# Mutating a minibinder against a DUF3168 protein

The starting design was a 76-residue minibinder that laid two helices across the strands of its target, a Sphingomonadaceae DUF3168 domain-containing protein (possibly just one domain of it). All structures and outcomes here came from computation, not experiment.

Target sequence: MLDPILPVRRKLIAALKGDAPLVAIVGARIYPAKEPDPVTWPFMRLDGASSSPFRADGGAGGEVTGLIHCFVKGGGSILDPEATCATINSHVVRIIEAMDAVALTGDTDLAVHARLSQVIPDPAEADAFHGVVRYEALAL

Starting binder: MTQWEREFLERLKMFLKLLERRFPRDFREFQERNRENGRPPDDPESLGDFLARASRDMGEPFSAFLESQIARKEAQ

Folding the sequences together gives this model.
């Protein structure tokens, strides 16, 4: 397999968008890159992915690390945006752990785990919170 | 044991899952040899000894993985 970053991102997006409990919170607003401007809240974004091949020529698989973000602010039906971020992160971790030891492509398998789950206040938006899940993946 | 060493062992366990899926016969032989030597069947610390002596098909991807981990440590 050449660079696994796009296959891994594609599989993550498909898994997130296919999860009914997660989609009930964020809808289809799960972006593989920068979200639209303006964006409807709540939403999610994949970010910070990096890829390191095991070999310099890109053969024999590789490692991918990256971040999955969620953004929630209070208002409407959302009374506790911090708790909503934690719920989203919990779904993301569950989804990632269910993807471990599966086929990534026809010739490549995936090992993946969530490494960090964190919720912090959003620095730019009042009553808004930002969830982050960091993952590490190996493809071989 | 340092934090880097703990994280490396976790990544090594992830990598062993991939080796088992891709090279199941060689991996089973690895497990059998560990048992014969009084080690846990999936002992990641014995993998290098096994590959140096017996497994040709797993050796290349394992060496590549180890080189990537050395590079990762040096970037810290």
């Amino acid at each position: 397999m050449l660079d696994p970053i796009l296959p891994v991102r594609r599989k993550l997006i498909a898994a997130l968008k296919g999860d009914a409990p997660l989609v009930a919170i964020v809808g289809a607003r799960i972006y593989p890159a920068k979200e639209p401007d303006p964006v409807t809240w709540p939403f999610m974004r994949l970010d910070g992915a990096s890829s390191s091949p095991f070999r310099a020529d890109g053969g024999a698989g590789g490692e991918v690390t990256g971040l999955i973000h969620c953004f929630v602010k209070g208002g409407g039906s959302i009374l506790d945006p911090e708790a909503t971020c934690a719920t989203i992160n919990s779904h993301v971790v569950r989804i990632i752990e269910a993807m471990d030891a599966v086929a990534l492509t026809g010739d490549t398998d995936l090992a993946v785990h969530a490494r960090l789950s964190q919720v912090i206040p959003d620095p730019a938006e009042a009553d808004a919170f930002h969830g982050v899940v960091r993952y590490e993946a190996l493809a071989l | 044991m340092t934090q880097w060493e703990r994280e490396f062992l976790e990544r090594l366990k992830m990598f062993l899952k991939l080796l088992e899926r891709r090279f199941p016969r060689d991996f089973r032989e690895f497990q059998e040899r560990n048992r014969e030597n009084g080690r846990p069947p999936d002992d990641p610390e014995s993998l290098g000894d096994f590959l140096a002596r017996a497994s040709r098909d797993m050796g290349e991807p394992f060496s590549a993985f180890l080189e990537s981990q050395i590079a990762r440590k040096e970037a810290q």

On the binder's first helix, Met14, Phe15 and Leu18 covered a hydrophobic patch including target Ala111, Leu138 and Leu140. The second helix rested on target Phe54, and salt bridges flanked both. Below, mutated residues are the binder's, and their contact partners are the target's.

## Design 1

The mutations were arginine 11 to alanine, lysine 17 to isoleucine and arginine 72 to leucine. Arg11 had grazed the target, Lys17 had paired with Asp100, and Arg72 with Glu63 and Glu136. Predicted affinity was lower than at the start. No reliable pose emerged, perhaps because three positive charges facing acidic residues were gone.

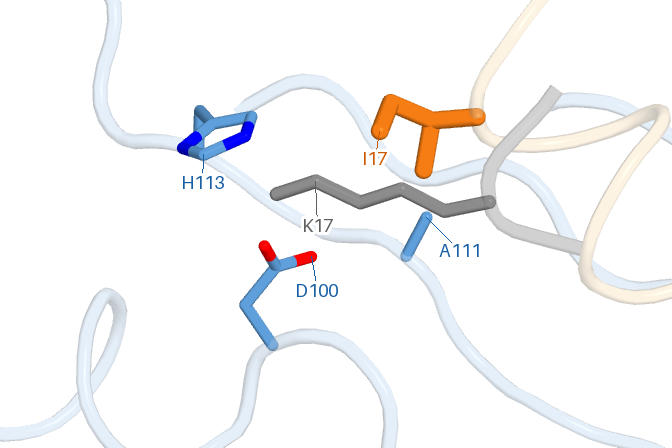
Lysine 17 to isoleucine, overlaid on the earlier pose near Asp100 (old side chain gray, new orange, target blue). The close-ups each come from a single predicted structure, whose polar contacts are dashed; some don't hold up in repeat predictions, and the text doesn't count them.

## Design 2

This design changed leucine 19 to methionine, arginine 22 to tyrosine and phenylalanine 65 to tyrosine. The first two had brushed Leu140, while Phe65 lay against Phe54. The set was predicted to impair binding severely. Its placement was uncertain, leaving the cause unclear.

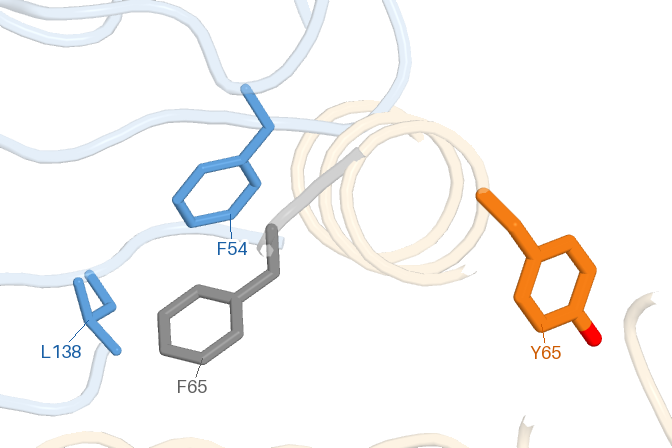
Phenylalanine 65 to tyrosine, overlaid on the earlier pose near Phe54 and Leu138.

## Design 3

The only mutation was leucine 18 to isoleucine, at a position touching Asp109 to Ala111 and Leu138 to Leu140. It was expected to help, making this the best design so far. Ile18 kept all those contacts except Ala139. Binder Arg22 gained a salt bridge to Asp109 while Glu10 and Lys17 lost theirs, so the contacts offered no clear explanation.

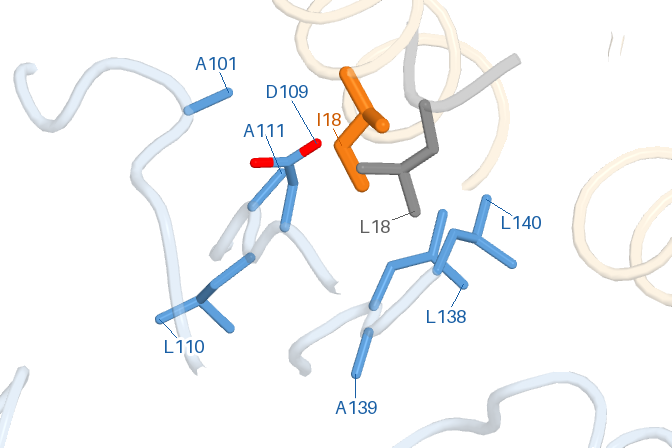
Leucine 18 to isoleucine, beside Leu110, Ala111, Leu138 and Leu140.

## Design 4

Next came glutamate 7 to phenylalanine, replacing a salt-bridge partner of Arg115. This was predicted to destabilize the complex greatly. The binder had no dependable pose, suggesting that the charge pair mattered in this version of it.

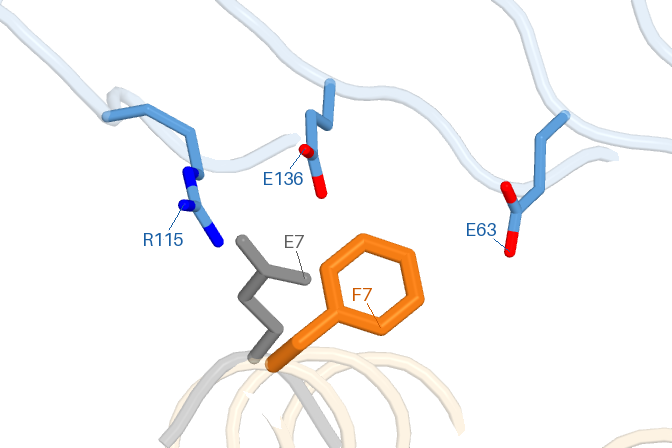
Glutamate 7 to phenylalanine, overlaid on the earlier pose near Arg115.

## Design 5

This design combined isoleucine 18 to leucine, proline 24 to asparagine and glutamate 29 to arginine. Ile18 had sat on the hydrophobic patch; the others had no stable target contact. Predicted affinity was much higher, and this became the best design so far.

Arg29 reached Asp107, binder Glu10 and Lys17 regained their salt bridges, and Asn24 stayed off the target. Since Leu18 merely restored the starting residue, the other two mutations probably contributed, plausibly through a positive charge facing the target's acidic loop.

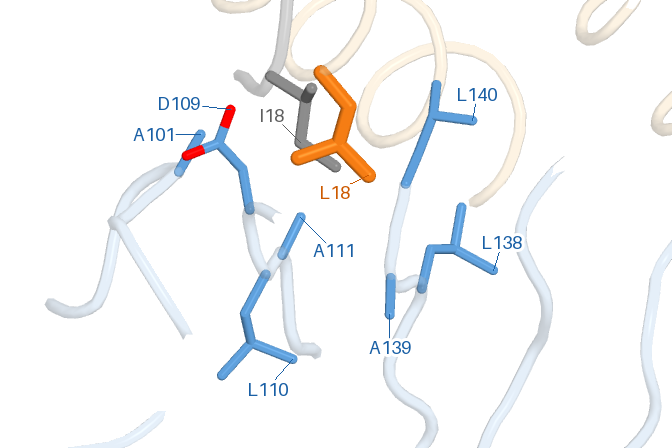
Isoleucine 18 to leucine, beside Leu110, Ala111, Leu138 and Leu140.

## Design 6

The mutation leucine 19 to tyrosine replaced a side chain resting on Leu140. It was expected to hurt relative to design 5. Tyr19 hardly reached Leu140, and binder Arg22 and Pro61 lost their contacts with it too, so the ring may have been too bulky there.

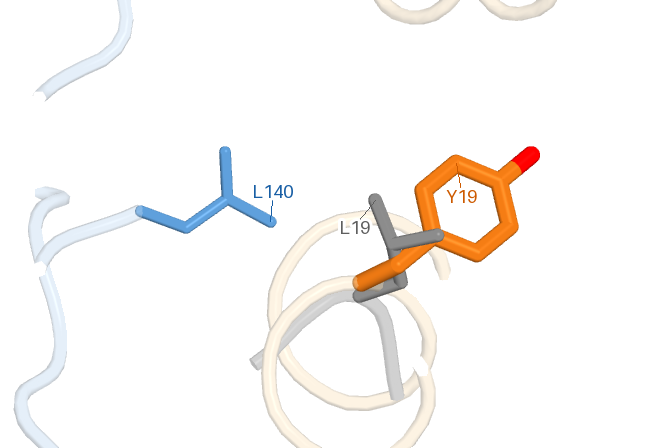
Leucine 19 to tyrosine, beside Leu140.

## Design 7

The mutations were leucine 18 to glycine, serine 68 to methionine and glutamine 69 to phenylalanine. Leu18 had covered the hydrophobic patch, Ser68 touched Phe54, and Gln69 skimmed it. Predicted affinity fell sharply, with no trustworthy pose. Glycine was a likely culprit, since it removes the packing side chain and weakens helices.

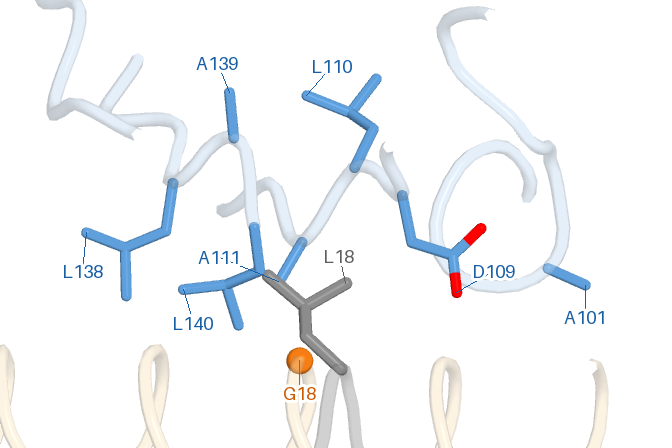
Leucine 18 to glycine, beside Ala111, Leu138 and Leu140.

## Design 8

This design changed glutamate 7 to aspartate, phenylalanine 15 to leucine and phenylalanine 65 to leucine. Glu7 had hydrogen-bonded to Arg115 through backbone, both rings touched Phe54, and Phe15 also met Leu138 and Leu140. The combination was predicted to impair binding. Asp7 paired with Arg115 but approached the negative Glu136. Both leucines made only faint contact, probably being too short to replace the rings.

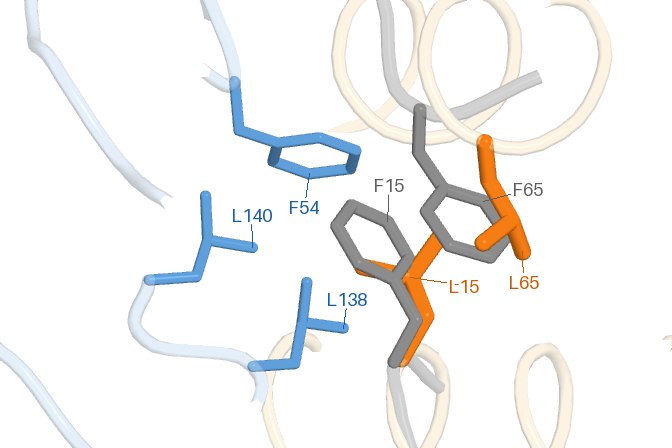
Phenylalanine 15 to leucine and phenylalanine 65 to leucine, near Phe54, Leu138 and Leu140.

## Design 9

Here the mutations were glutamate 10 to proline, arginine 11 to aspartate and leucine 19 to tyrosine. Glu10 had bonded to His113 and Arg115, Arg11 to Glu136, and Leu19 leaned on Leu140. They were expected to hurt badly. Pro10 and Tyr19 scarcely touched the target, and Asp11 gained Arg115 but faced Glu136. Repulsion and a helix-disrupting proline likely added to the tyrosine's cost.

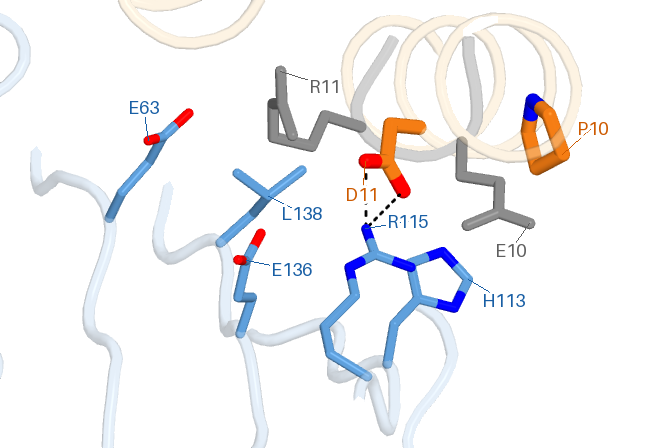
Arginine 11 to aspartate and glutamate 10 to proline, near His113, Arg115 and Glu136.

## Design 10

This design carried leucine 19 to valine, proline 61 to tyrosine and phenylalanine 65 to isoleucine. Leu19 and Pro61 had touched Leu140, Pro61 also Ala60, and Phe65 Phe54. Predicted affinity was lower. All three replacements still packed, with Tyr61 reaching Phe54 and Ala56. However, binder Phe15 left Phe54 and Arg25 lost its salt bridge to Asp107, which may have outweighed the gains.

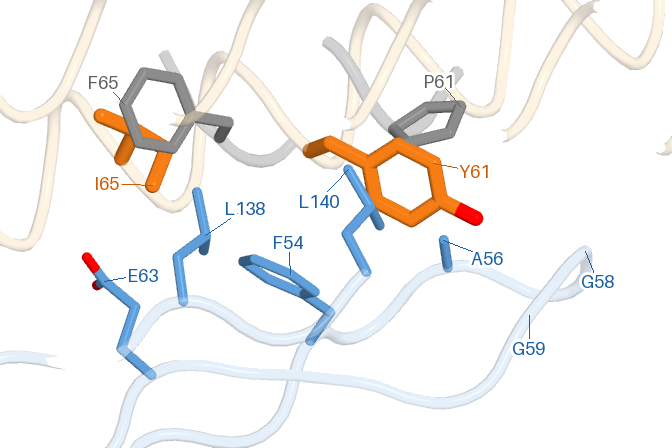
Proline 61 to tyrosine and phenylalanine 65 to isoleucine, near Phe54, Ala56 and Leu140.

## Design 11

The mutations were glutamate 7 to alanine, methionine 14 to arginine and phenylalanine 65 to tyrosine. Glu7 had met Arg115, Met14 spanned Ala111 to His113 and Leu138, and Phe65 touched Phe54. The complex was predicted to be strongly destabilized. Ala7 lost contact, while Tyr65 kept it. Arg14 turned toward Glu97 and Asp100, gaining salt bridges that probably could not repay the lost hydrophobic packing.

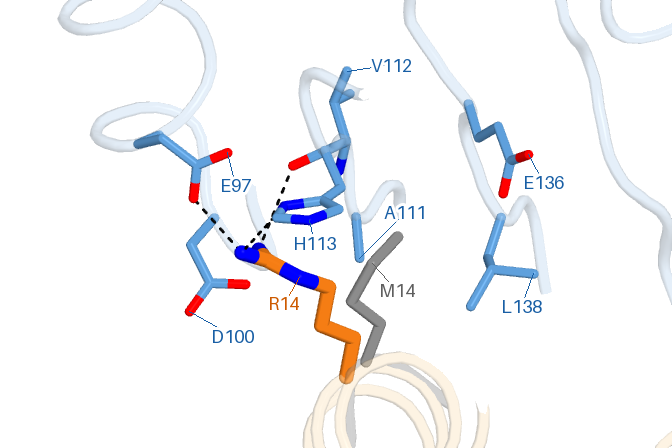
Methionine 14 to arginine, near Glu97, Asp100, His113 and Leu138.

## Design 12

This design changed phenylalanine 15 to tryptophan, arginine 21 to tyrosine and phenylalanine 65 to methionine. Both phenylalanines had touched Phe54, while Arg21 bonded to Asp109 and the Ala101 backbone. The set was expected to hurt. Met65 held Phe54, but Trp15 lost it. Tyr21 hydrogen-bonded to the Ala103 backbone yet could not form a salt bridge. Either loss could have been responsible.

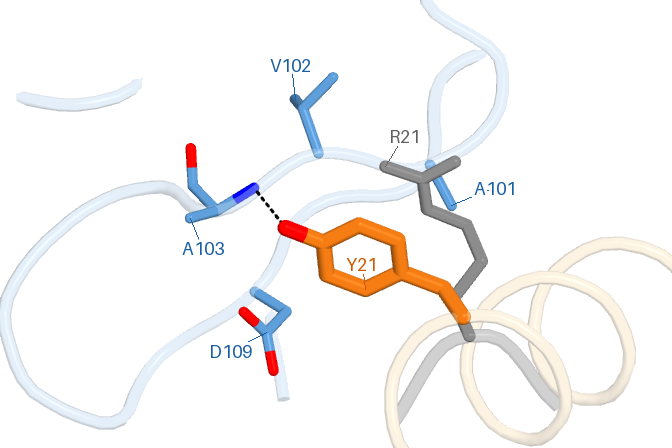
Arginine 21 to tyrosine near Ala101, Ala103 and Asp109, with the old binder overlaid on the new pose.

## Design 13

Next came phenylalanine 15 to isoleucine, lysine 17 to methionine and proline 61 to methionine. Phe15 had touched Phe54, Leu138 and Leu140, Lys17 paired with Asp100, and Pro61 met Ala60 and Leu140. Predicted affinity dropped. Met61 reached Gly58 and Gly59, but Ile15 missed Leu138 and Met17 gave up the salt bridge, both plausible costs.

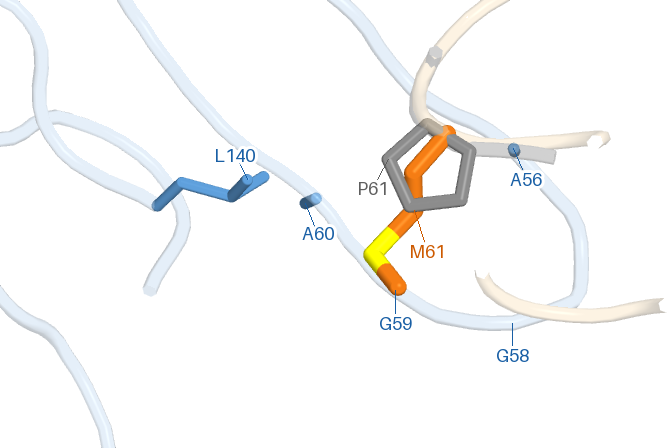
Proline 61 to methionine, near Gly58, Gly59 and Leu140.

## Design 14

The mutations were leucine 18 to tyrosine, arginine 22 to asparagine and arginine 72 to leucine. Leu18 and Arg22 had shared Leu140, while Arg72 paired with Glu63 and Glu136. They were predicted to impair binding heavily, and no convincing pose formed. Crowding at position 18 and the missing salt bridges were possible causes.

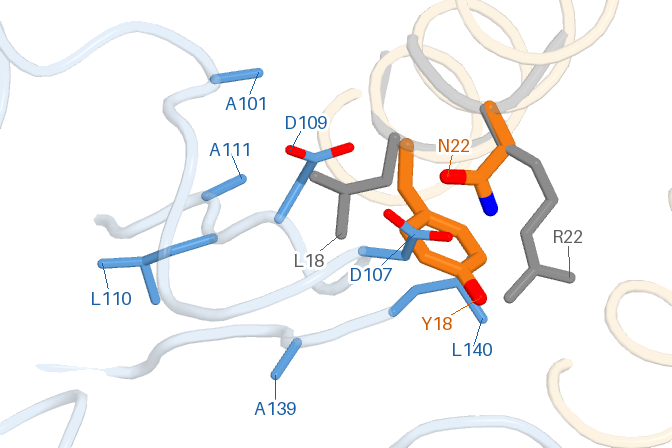
Leucine 18 to tyrosine and arginine 22 to asparagine, overlaid on the earlier pose near Asp109 and Leu140.

## Design 15

This design combined glutamate 7 to lysine, arginine 11 to lysine and phenylalanine 65 to leucine. The old residues had contacted Arg115, Glu136 and Phe54, respectively. The complex was predicted to be less stable. Lys11 paired with both Glu63 and Glu136, so suspicion fell on Lys7, which left the like-charged Arg115, and Leu65, which hardly reached Phe54.

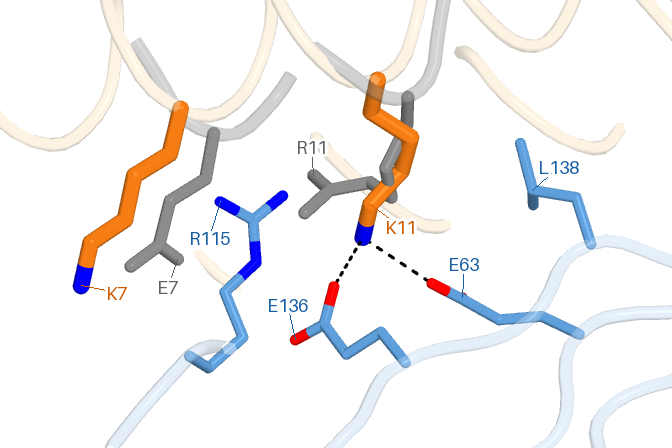
Arginine 11 to lysine and glutamate 7 to lysine, near Glu63, Arg115 and Glu136.

## Design 16

Here the mutations were glutamate 10 to lysine, alanine 64 to valine and arginine 72 to valine. Glu10 had paired with Arg115, Ala64 touched Phe54, and Arg72 bridged Glu63 and Glu136. They were expected to hurt. Val64 kept its contact and Lys10 found Glu97, apparently too little to offset the salt bridges lost at positions 10 and 72.

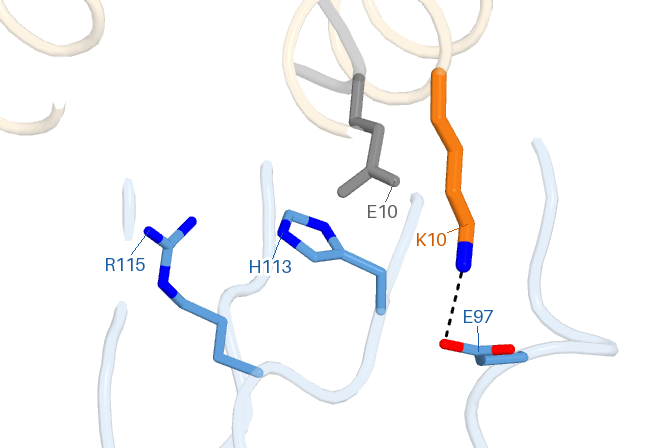
Glutamate 10 to lysine, near Glu97, His113 and Arg115.

## Design 17

This design changed glutamate 7 to phenylalanine, proline 40 to alanine and proline 61 to leucine. Glu7 had touched Arg115, Pro40 sat in a loop without steady target contact, and Pro61 met Ala60 and Leu140. The set was predicted to improve binding, replacing design 5 as the best design so far.

Leu61 added Ala56 and Gly59 to the old contacts, perhaps fitting the target's small loop-side residues better. Phe7 lay against Arg115, and Ala40 remained off the interface. Phe7 alone had been expected to hurt greatly in design 4, so its effect may depend on context, or its companions compensated.

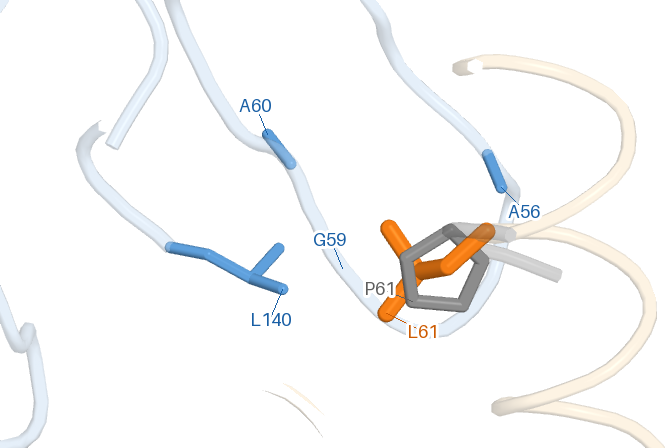
Proline 61 to leucine, beside Ala56, Gly59, Ala60 and Leu140.

## Design 18

The mutations were arginine 11 to tyrosine, lysine 17 to histidine and alanine 64 to tryptophan. Arg11 had paired with Glu63 and Glu136, Lys17 with Asp100, and Ala64 touched Phe54. Predicted affinity was far below that of design 17. Tyr11 and His17 replaced salt bridges with hydrogen bonds, probably a poor trade. Trp64 added contacts but may have displaced binder Phe15, which left Phe54.

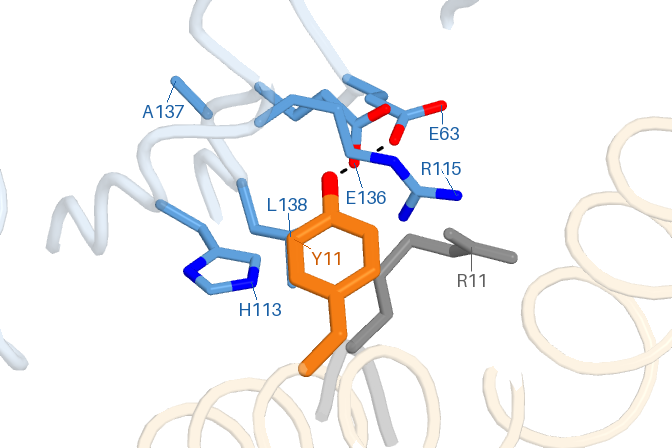
Arginine 11 to tyrosine, near Glu63, His113, Glu136 and Leu138.

## Design 19

This design carried leucine 18 to tyrosine, arginine 25 to histidine and phenylalanine 65 to isoleucine. Leu18 had covered the patch, Arg25 bonded to Asp109 and the Asp107 backbone, and Phe65 touched Phe54. They were expected to hurt severely. The pose was again unresolved, as with Tyr18 in design 14, hinting that the ring did not fit.

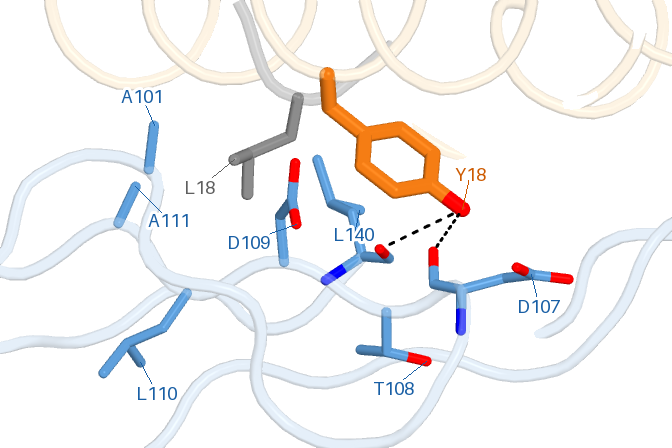
Leucine 18 to tyrosine, near Asp109, Ala111 and Leu140.

## What the target wanted

Design 17 was the overall best, with a confidently modelled interface and much higher predicted affinity than the start. It carried Asn24 and Arg29 from design 5, plus Phe7, Ala40 and Leu61.

Final binder: MTQWERFFLERLKMFLKLLERRFNRDFRRFQERNRENGRAPDDPESLGDFLARASRDMGELFSAFLESQIARKEAQ

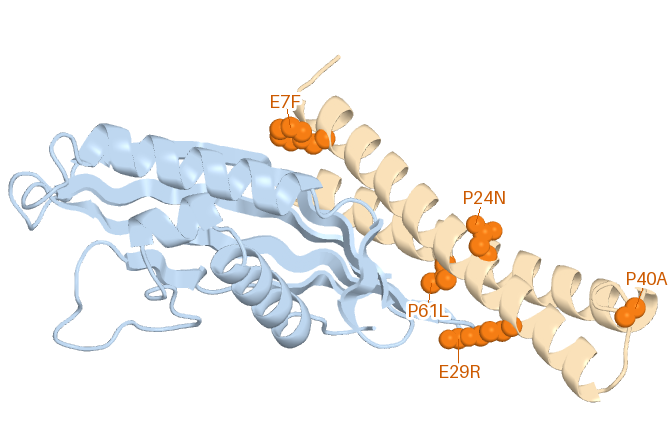
The final complex, with the target pale blue, the binder pale orange and side chains differing from the start as orange spheres.

The predictions favored a closely fitted hydrophobic center on the binder: Met14, leucine or isoleucine at 18, Leu19 and Leu61, with Phe15 and Phe65 against target Phe54. Around it, they favored positive side chains at binder positions 11, 17, 21, 25, 29 and 72, facing target Glu63, Asp100, Asp107, Asp109 and Glu136. Binder Glu10 supplied the opposite charge for target Arg115.

They disfavored tyrosine at binder position 19 and, less certainly because those mutations came in groups, glycine or tyrosine at 18, arginine at 14, proline at 10, replacing Phe15 or Phe65, and trading salt bridges for neutral contacts.